# A minibinder against a Deinococcus antibiotic biosynthesis monooxygenase domain protein

A tyrosine juts from a largely helical site on this Deinococcus antibiotic biosynthesis monooxygenase domain protein, where a 93-residue minibinder is modelled to dock.

Target sequence: MSPINLFATLTPAPGQADALRAGLLVIAPYSRQENGCERYELLESGGDDTLRFHVIERFTDEAALQAHGDSDHFRAFSARFGEWLVGPPEVIQARDLPA

Starting binder: SLEEEMEELIERAARVLSRYSLEAAKRALRLFVAIIRKLLSEEAFEEAERIIEEAESPEEAARATLRFLKEHVRLDDLVNFVSIALKFFDEVQ

The predicted pose of the binder on its target:
Amino acid sequence: MSPINLFATLTPAPGQADALRAGLLVIAPYSRQENGCERYELLESGGDDTLRFHVIERFTDEAALQAHGDSDHFRAFSARFGEWLVGPPEVIQARDLPA
Amino acid sequence: SLEEEMEELIERAARVLSRYSLEAAKRALRLFVAIIRKLLSEEAFEEAERIIEEAESPEEAARATLRFLKEHVRLDDLVNFVSIALKFFDEVQ
């Protein structure tokens, strides 16, 4: 089993910050209820023109990540990316550091 | 009862969305309707989208949409989905 950590950054398009924030607040509880979703944390940084949203995610394995991407809530949310974001989400995939 | 619980959830949704612009409230509601799309006939989906588009305040959008959905989705399903959607709003408030 290989846990997958993701750090996604979403930059709202002009005038879309409130809509994007509300959308993230809607999707997060559905993501957290997924069987293989171990972490789904929402953060924001900056403000005004520098405002960005971040999602810290952890999935138990590749199958769990695929199930997240195939979910109705993620598909509904990602359908809004062209409208809500200045560009594609910036995603970093990371592995655990060994203890 | 489920009916009483749903009416309480509708009023909570109206209060939560009142803190957002009309545009943001409509986007949140459209996302919610899209999430539950499989529970709706094509006709109910289209009518929900029209109700959202025609709303003139966040409160009206929330109440009109959820009251419409109450008549078109099994009540236990709708209570569950709305409760989930509102959970995070309360926690980060």

Every structure here, and every rise, fall or lack of change in affinity, is estimated by computation rather than measured. Each step modifies the best design so far, and its substitutions carry forward only where stated. Residues belong to the binder unless assigned to the target.

## Helix 2 and the target's charged edge

Step 1 makes E23D and R27E, and predicted affinity is much higher. R27 forms a salt bridge with target E83 but lies near the positive target R80. E27 reverses this arrangement, pairing with the arginine and sitting near the glutamate, while D23 makes no lasting contact. The charge reversal is the likelier cause, though it is not tested alone. Both substitutions carry forward.

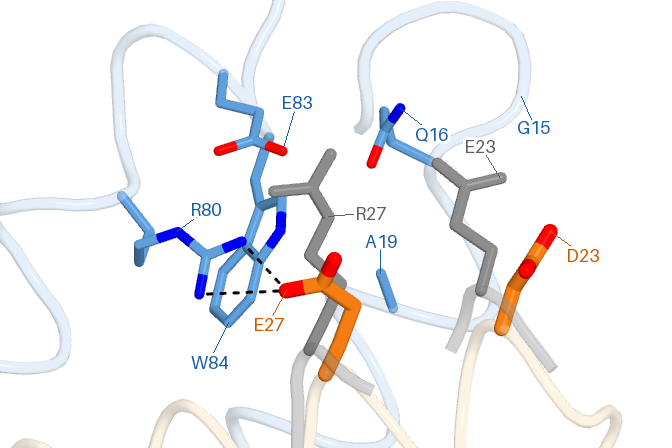
R27E and E23D near target Q16, R80, E83 and W84, with old side chains gray, new ones orange and target residues blue. Only one of the repeated predictions is pictured each time, with dashes for its possible hydrogen bonds; the text follows the consensus of the predictions, so the two can differ.

## Around the target's tyrosine

With R30K and F81H in step 2, predicted affinity is higher, and both are kept. Position 30 only grazes target R80 either way. H81 retains the packing and backbone hydrogen bond with target Y30 and adds another hydrogen bond to it, which may explain the gain.

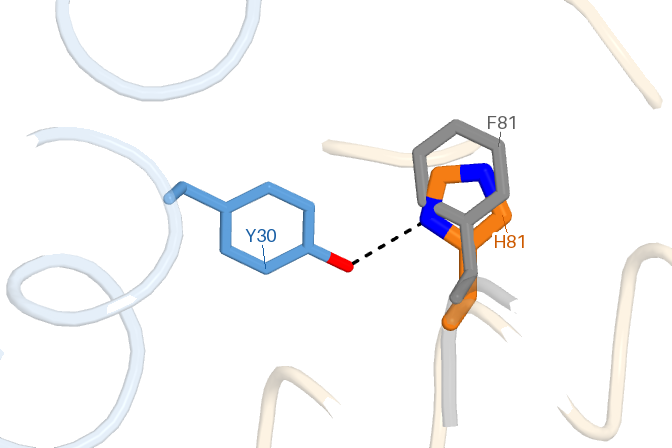
F81H beside target Y30.

## Along helix 2 and the terminal loop

Step 3 pairs A24H with F89Q and gives much lower predicted affinity. A24 fits against target D18 and A19, whereas histidine makes only glancing contact. Q89 trades packing on target A22, L25 and V26 for a hydrogen bond to the leucine's backbone. Either loss of close fit could be responsible.

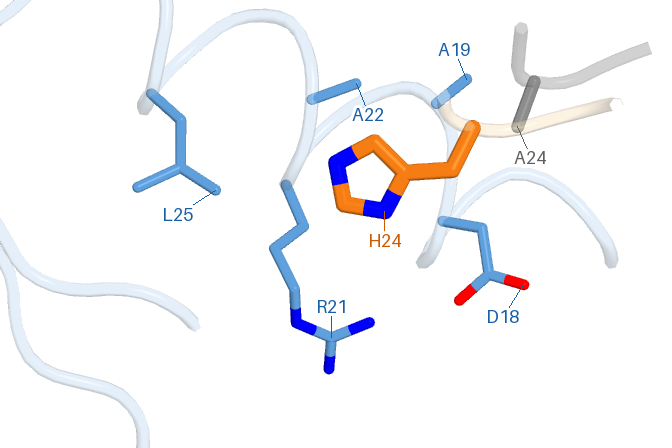
A24H near target D18, A19 and A22.

Predicted affinity is lower after step 4, A34I with K38Y. Isoleucine settles against target A76, but tyrosine gives up the salt bridge from K38 to target D72 and finds no stable partner. The lost charge pair probably outweighs the added packing.

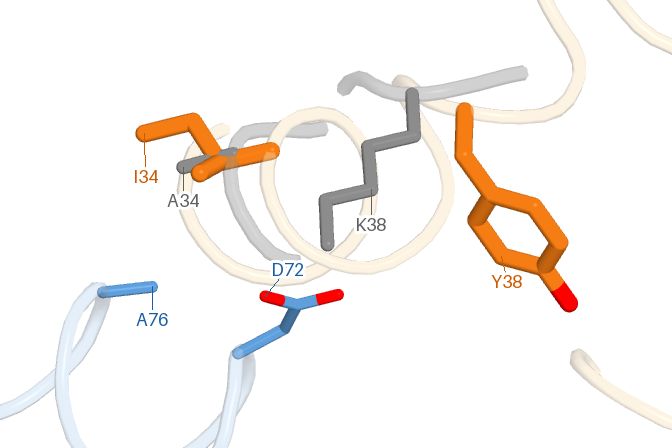
K38Y and A34I with target D72 and A76.

Step 5 introduces D23H and F88E, and predicted affinity is higher. Where aspartate has no regular partner, H23 rests on target Q16 and hydrogen-bonds to it. E88 replaces aromatic packing on target R32 with a salt bridge, and E27 gains a hydrogen bond to target W84. Any of these may contribute, and both substitutions join the best design so far.

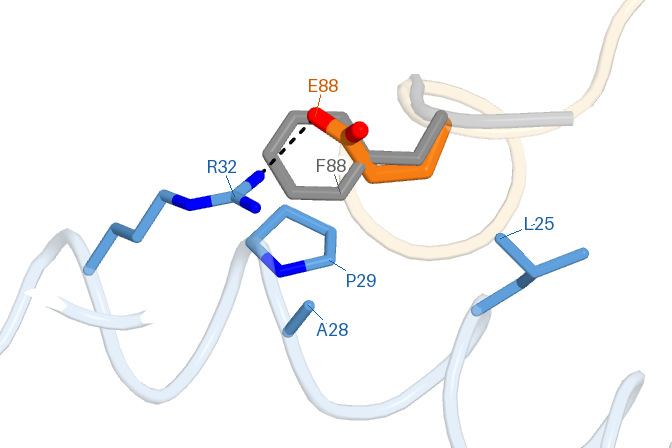
F88E among target L25, A28, P29 and R32.

## Helix 5 and neighbouring contacts

In step 6, I84Q and E88F leave predicted affinity about the same. Q84 stays on target P29 and Y30 but leaves target Q33, while F88 packs against target R32 in place of the salt bridge. That charge pair therefore seems dispensable.

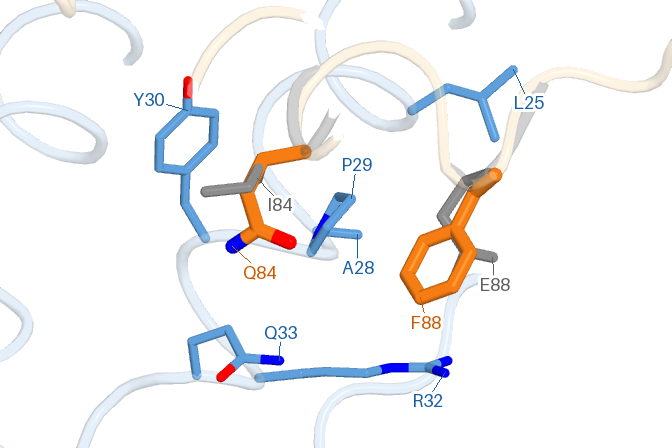
E88F and I84Q with target P29, Y30, R32 and Q33.

Step 7, A28I with I84D, yields little change in predicted affinity. I28 makes firmer contact with target A22, and D84 loses target P29 but hydrogen-bonds to target Q33. Elsewhere, the salt bridge from E27 to target R80 disappears, so gains and losses may cancel.

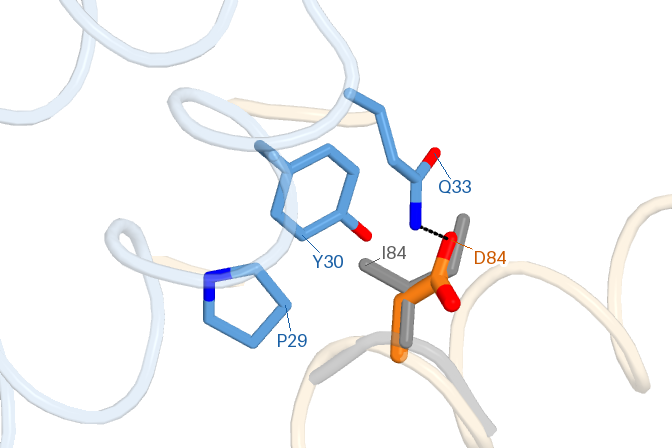
I84D beside target P29, Y30 and Q33.

Predicted affinity holds steady with H81D and F89M in step 8. D81 loses the ring's packing on target Y30 but keeps both hydrogen bonds. Methionine covers target A22, L25 and V26 as phenylalanine does, suggesting that this patch accepts a nonpolar chain without a ring.

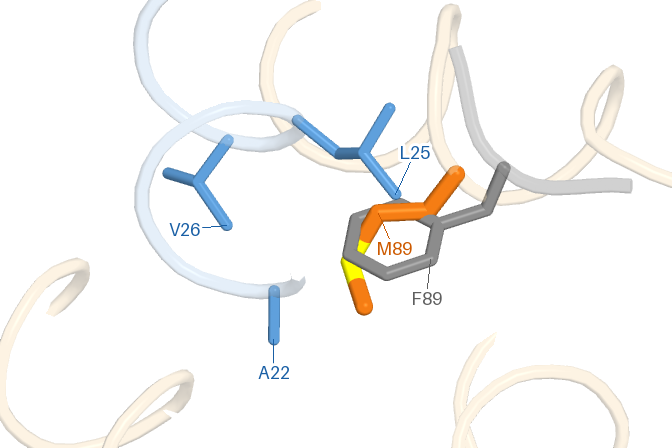
F89M against target A22, L25 and V26.

## The rim and the target's central helix

Step 9 combines H23R and F32V, with no clear shift in predicted affinity. R23 keeps the hydrogen bond to target Q16 and adds a salt bridge to target E83, a gain perhaps offset by lost packing at positions 23 and 24. Position 32 only skims the target before and after.

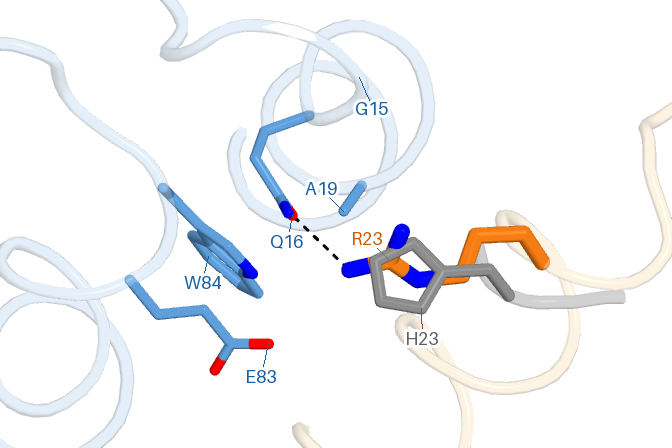
H23R near target Q16, A19, E83 and W84.

E88F and F89M come together in step 10, and predicted affinity is essentially unchanged. F88 exchanges the salt bridge for broader packing across target L25, A28, P29 and R32, while M89 preserves the contacts of F89. Position 88 appears able to use either charge or nonpolar surface.

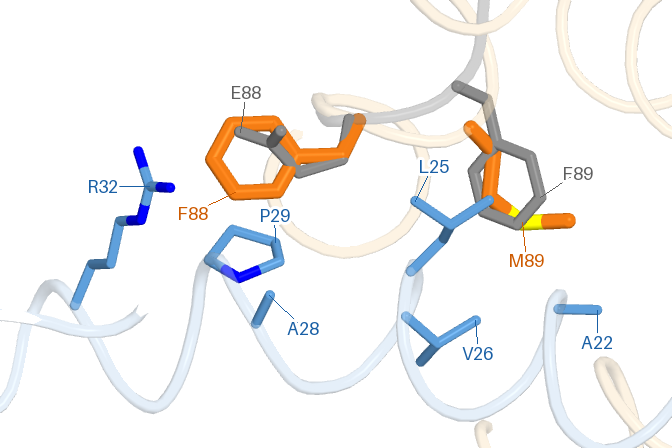
E88F and F89M with target A22, L25, V26, P29 and R32.

For step 11, F32W and K87R, predicted affinity stays level. Tryptophan reaches further than phenylalanine, packing on target V26 and Y30 and hydrogen-bonding to the tyrosine. R87 rests on target P29, as lysine does. The contacts do not explain why the added interactions bring no gain.

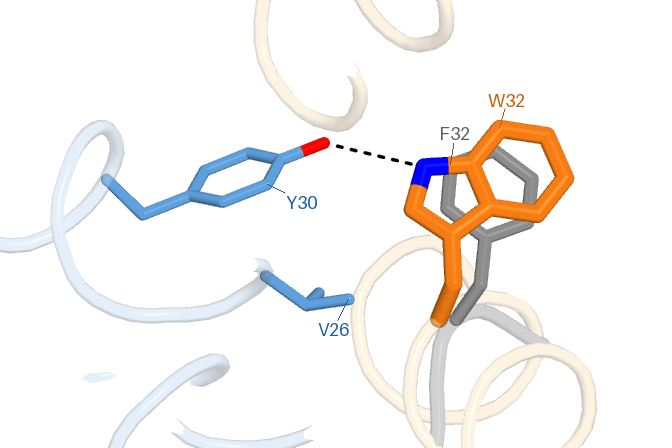
F32W beside target V26 and Y30.

Step 12 makes Y20R and K87F, and predicted affinity is similar to that of the best design so far. Position 20 shifts from target A22 to target D18, and F87 keeps the contact with target P29. Both positions seem tolerant of quite different chemistry.

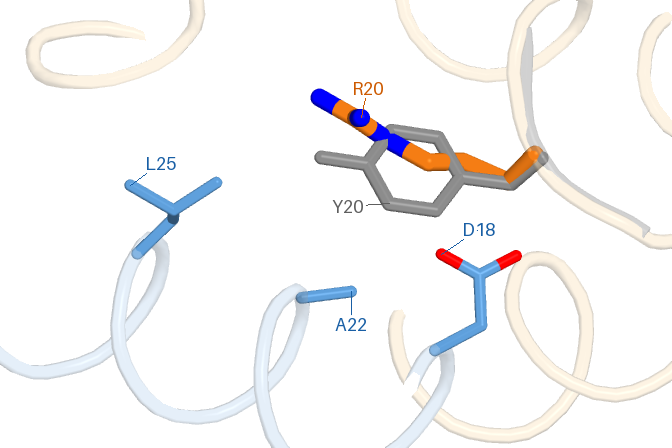
Y20R near target D18, A22 and L25.

## The inner face of helix 2 and adjoining contacts

After L31D and F89R in step 13, predicted affinity is much lower. L31 nestles among target G23, V26, A76, F77 and W84. Aspartate abandons much of that packing, although it pairs with target R80. R89 still lies on target L25 and V26 and hydrogen-bonds to the backbone of target A22. Placing charges on these nonpolar surfaces is probably costly, but the two effects cannot be separated.

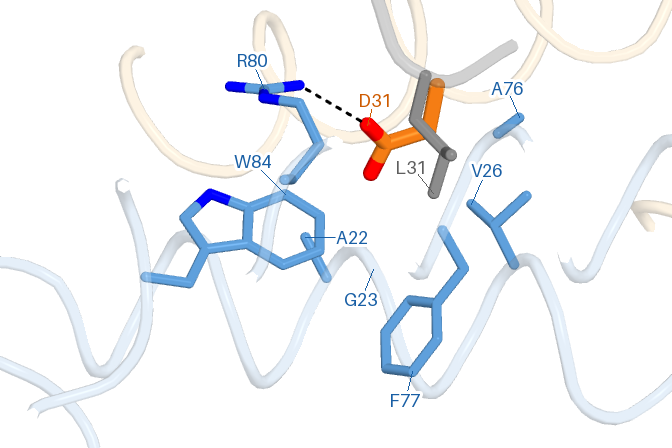
L31D among target V26, A76, F77, R80 and W84.

Step 14 brings A24W and I84Q, and predicted affinity is far lower. W24 contacts target A22 instead of target A19, and neighbouring H23 loses its hold on target Q16. Q84 leaves target P29 and hydrogen-bonds to target Q33. Since I84Q is tolerated in step 6, bulk at position 24 is the likelier problem.

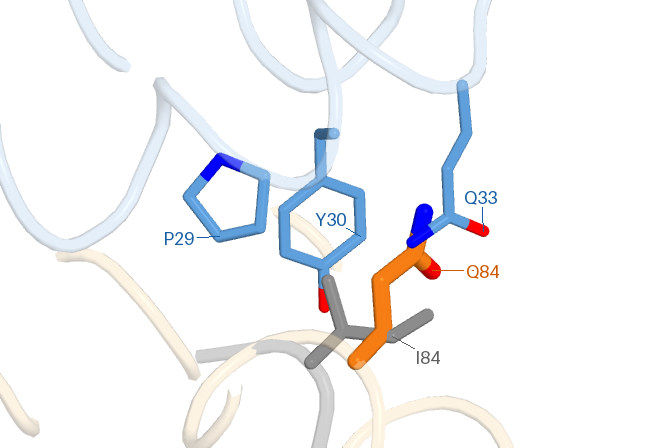
I84Q beside target P29, Y30 and Q33.

E27F with I84L, in step 15, gives much lower predicted affinity. The binder adopts a different pose: F27 lies against target L6, L65, H68, G69 and F74, and L84 merely brushes target V86 and G87. Losing the glutamate's polar links to target R80 and W84 may favor this move.

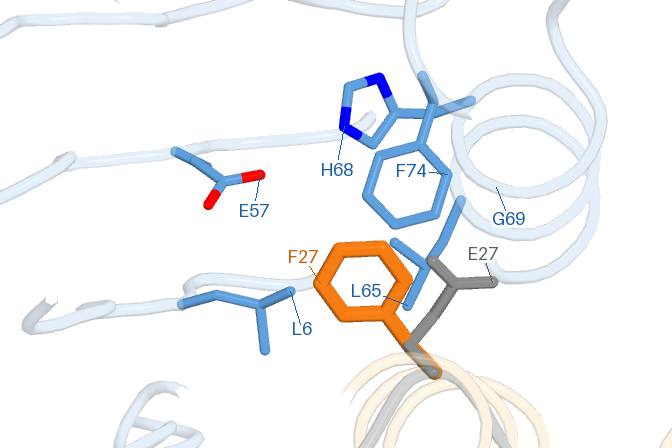
E27F near target L6, L65, H68 and F74, with the old binder laid onto the new pose.

## The ridge around target P29

Step 16 tries A28F and E88D, and predicted affinity hardly moves. F28 reaches target V26, where alanine only grazes target A22. D88 retains the packing on target L25 and P29 and the salt bridge to target R32, so the shorter acid appears sufficient.

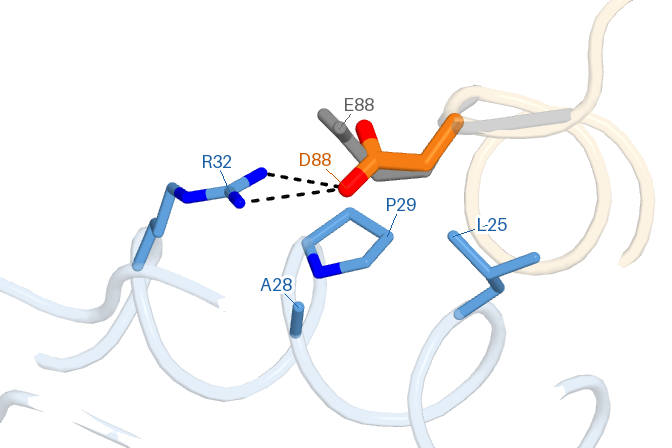
E88D with target L25, A28, P29 and R32.

Predicted affinity is about the same with I84L and A85G in step 17. Leucine covers target P29, Y30 and Q33 as isoleucine does, and position 85 remains only lightly engaged. This tolerance points to E27F as the cause of the drop in step 15.

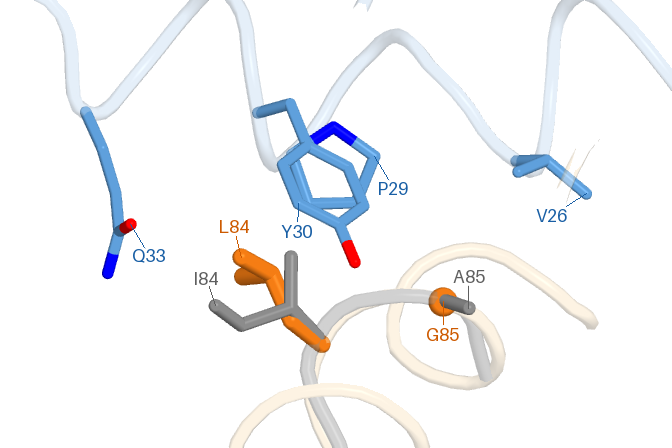
I84L and A85G near target V26, P29, Y30 and Q33.

In step 18, I84V and F89I make no appreciable difference to predicted affinity. V84 keeps the isoleucine's partners. I89 holds target A22 and L25 but loses target V26, while V92 gains contact with target L25. Smaller nonpolar side chains seem adequate at both positions.

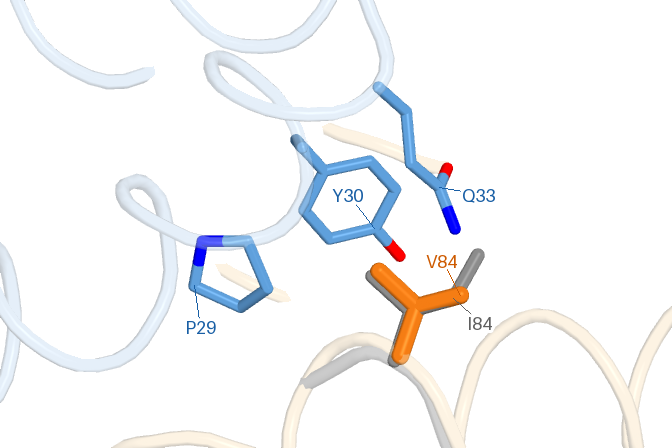
I84V against target P29, Y30 and Q33.

## The whole interface

The best design overall comes from step 5 and differs from the start by E23H, R27E, R30K, F81H and F88E. Its predicted affinity is much higher than the starting binder's, and its interface is modelled with confidence.

Final binder: SLEEEMEELIERAARVLSRYSLHAAKEALKLFVAIIRKLLSEEAFEEAERIIEEAESPEEAARATLRFLKEHVRLDDLVNHVSIALKEFDEVQ

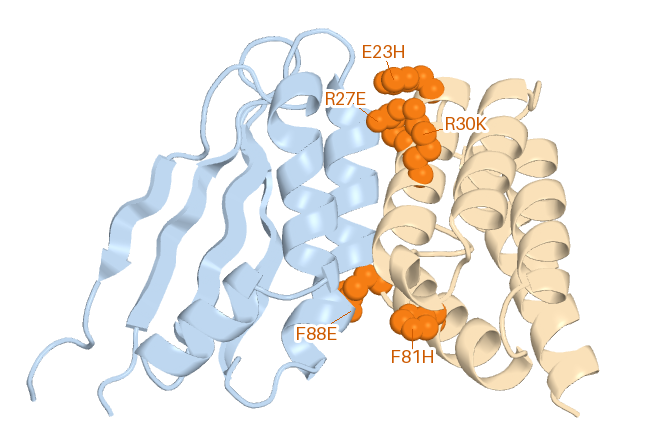
The final complex, with the target pale blue, the binder pale orange and side chains that differ from the start as orange spheres.

Because the substitutions come in pairs, preferences at single positions are inferences. On helix 2, the predictions favor an acid at 27 facing target R80 and W84, leucine at 31 in the nonpolar pocket, and a small residue at 24. They also favor a hydrogen-bonding side chain at 23 that reaches target Q16, and lysine at 38 opposite target D72.

On helix 5 and the following loop, they favor hydrogen bonding from position 81 to target Y30 and a nonpolar residue at 89. Position 88 accepts an acid or phenylalanine, and positions 84 and 87 are permissive. The predictions argue against bulk at 24, an aromatic ring at 27, charge at 31, loss of the salt bridge at 38, and polar or charged side chains at 89.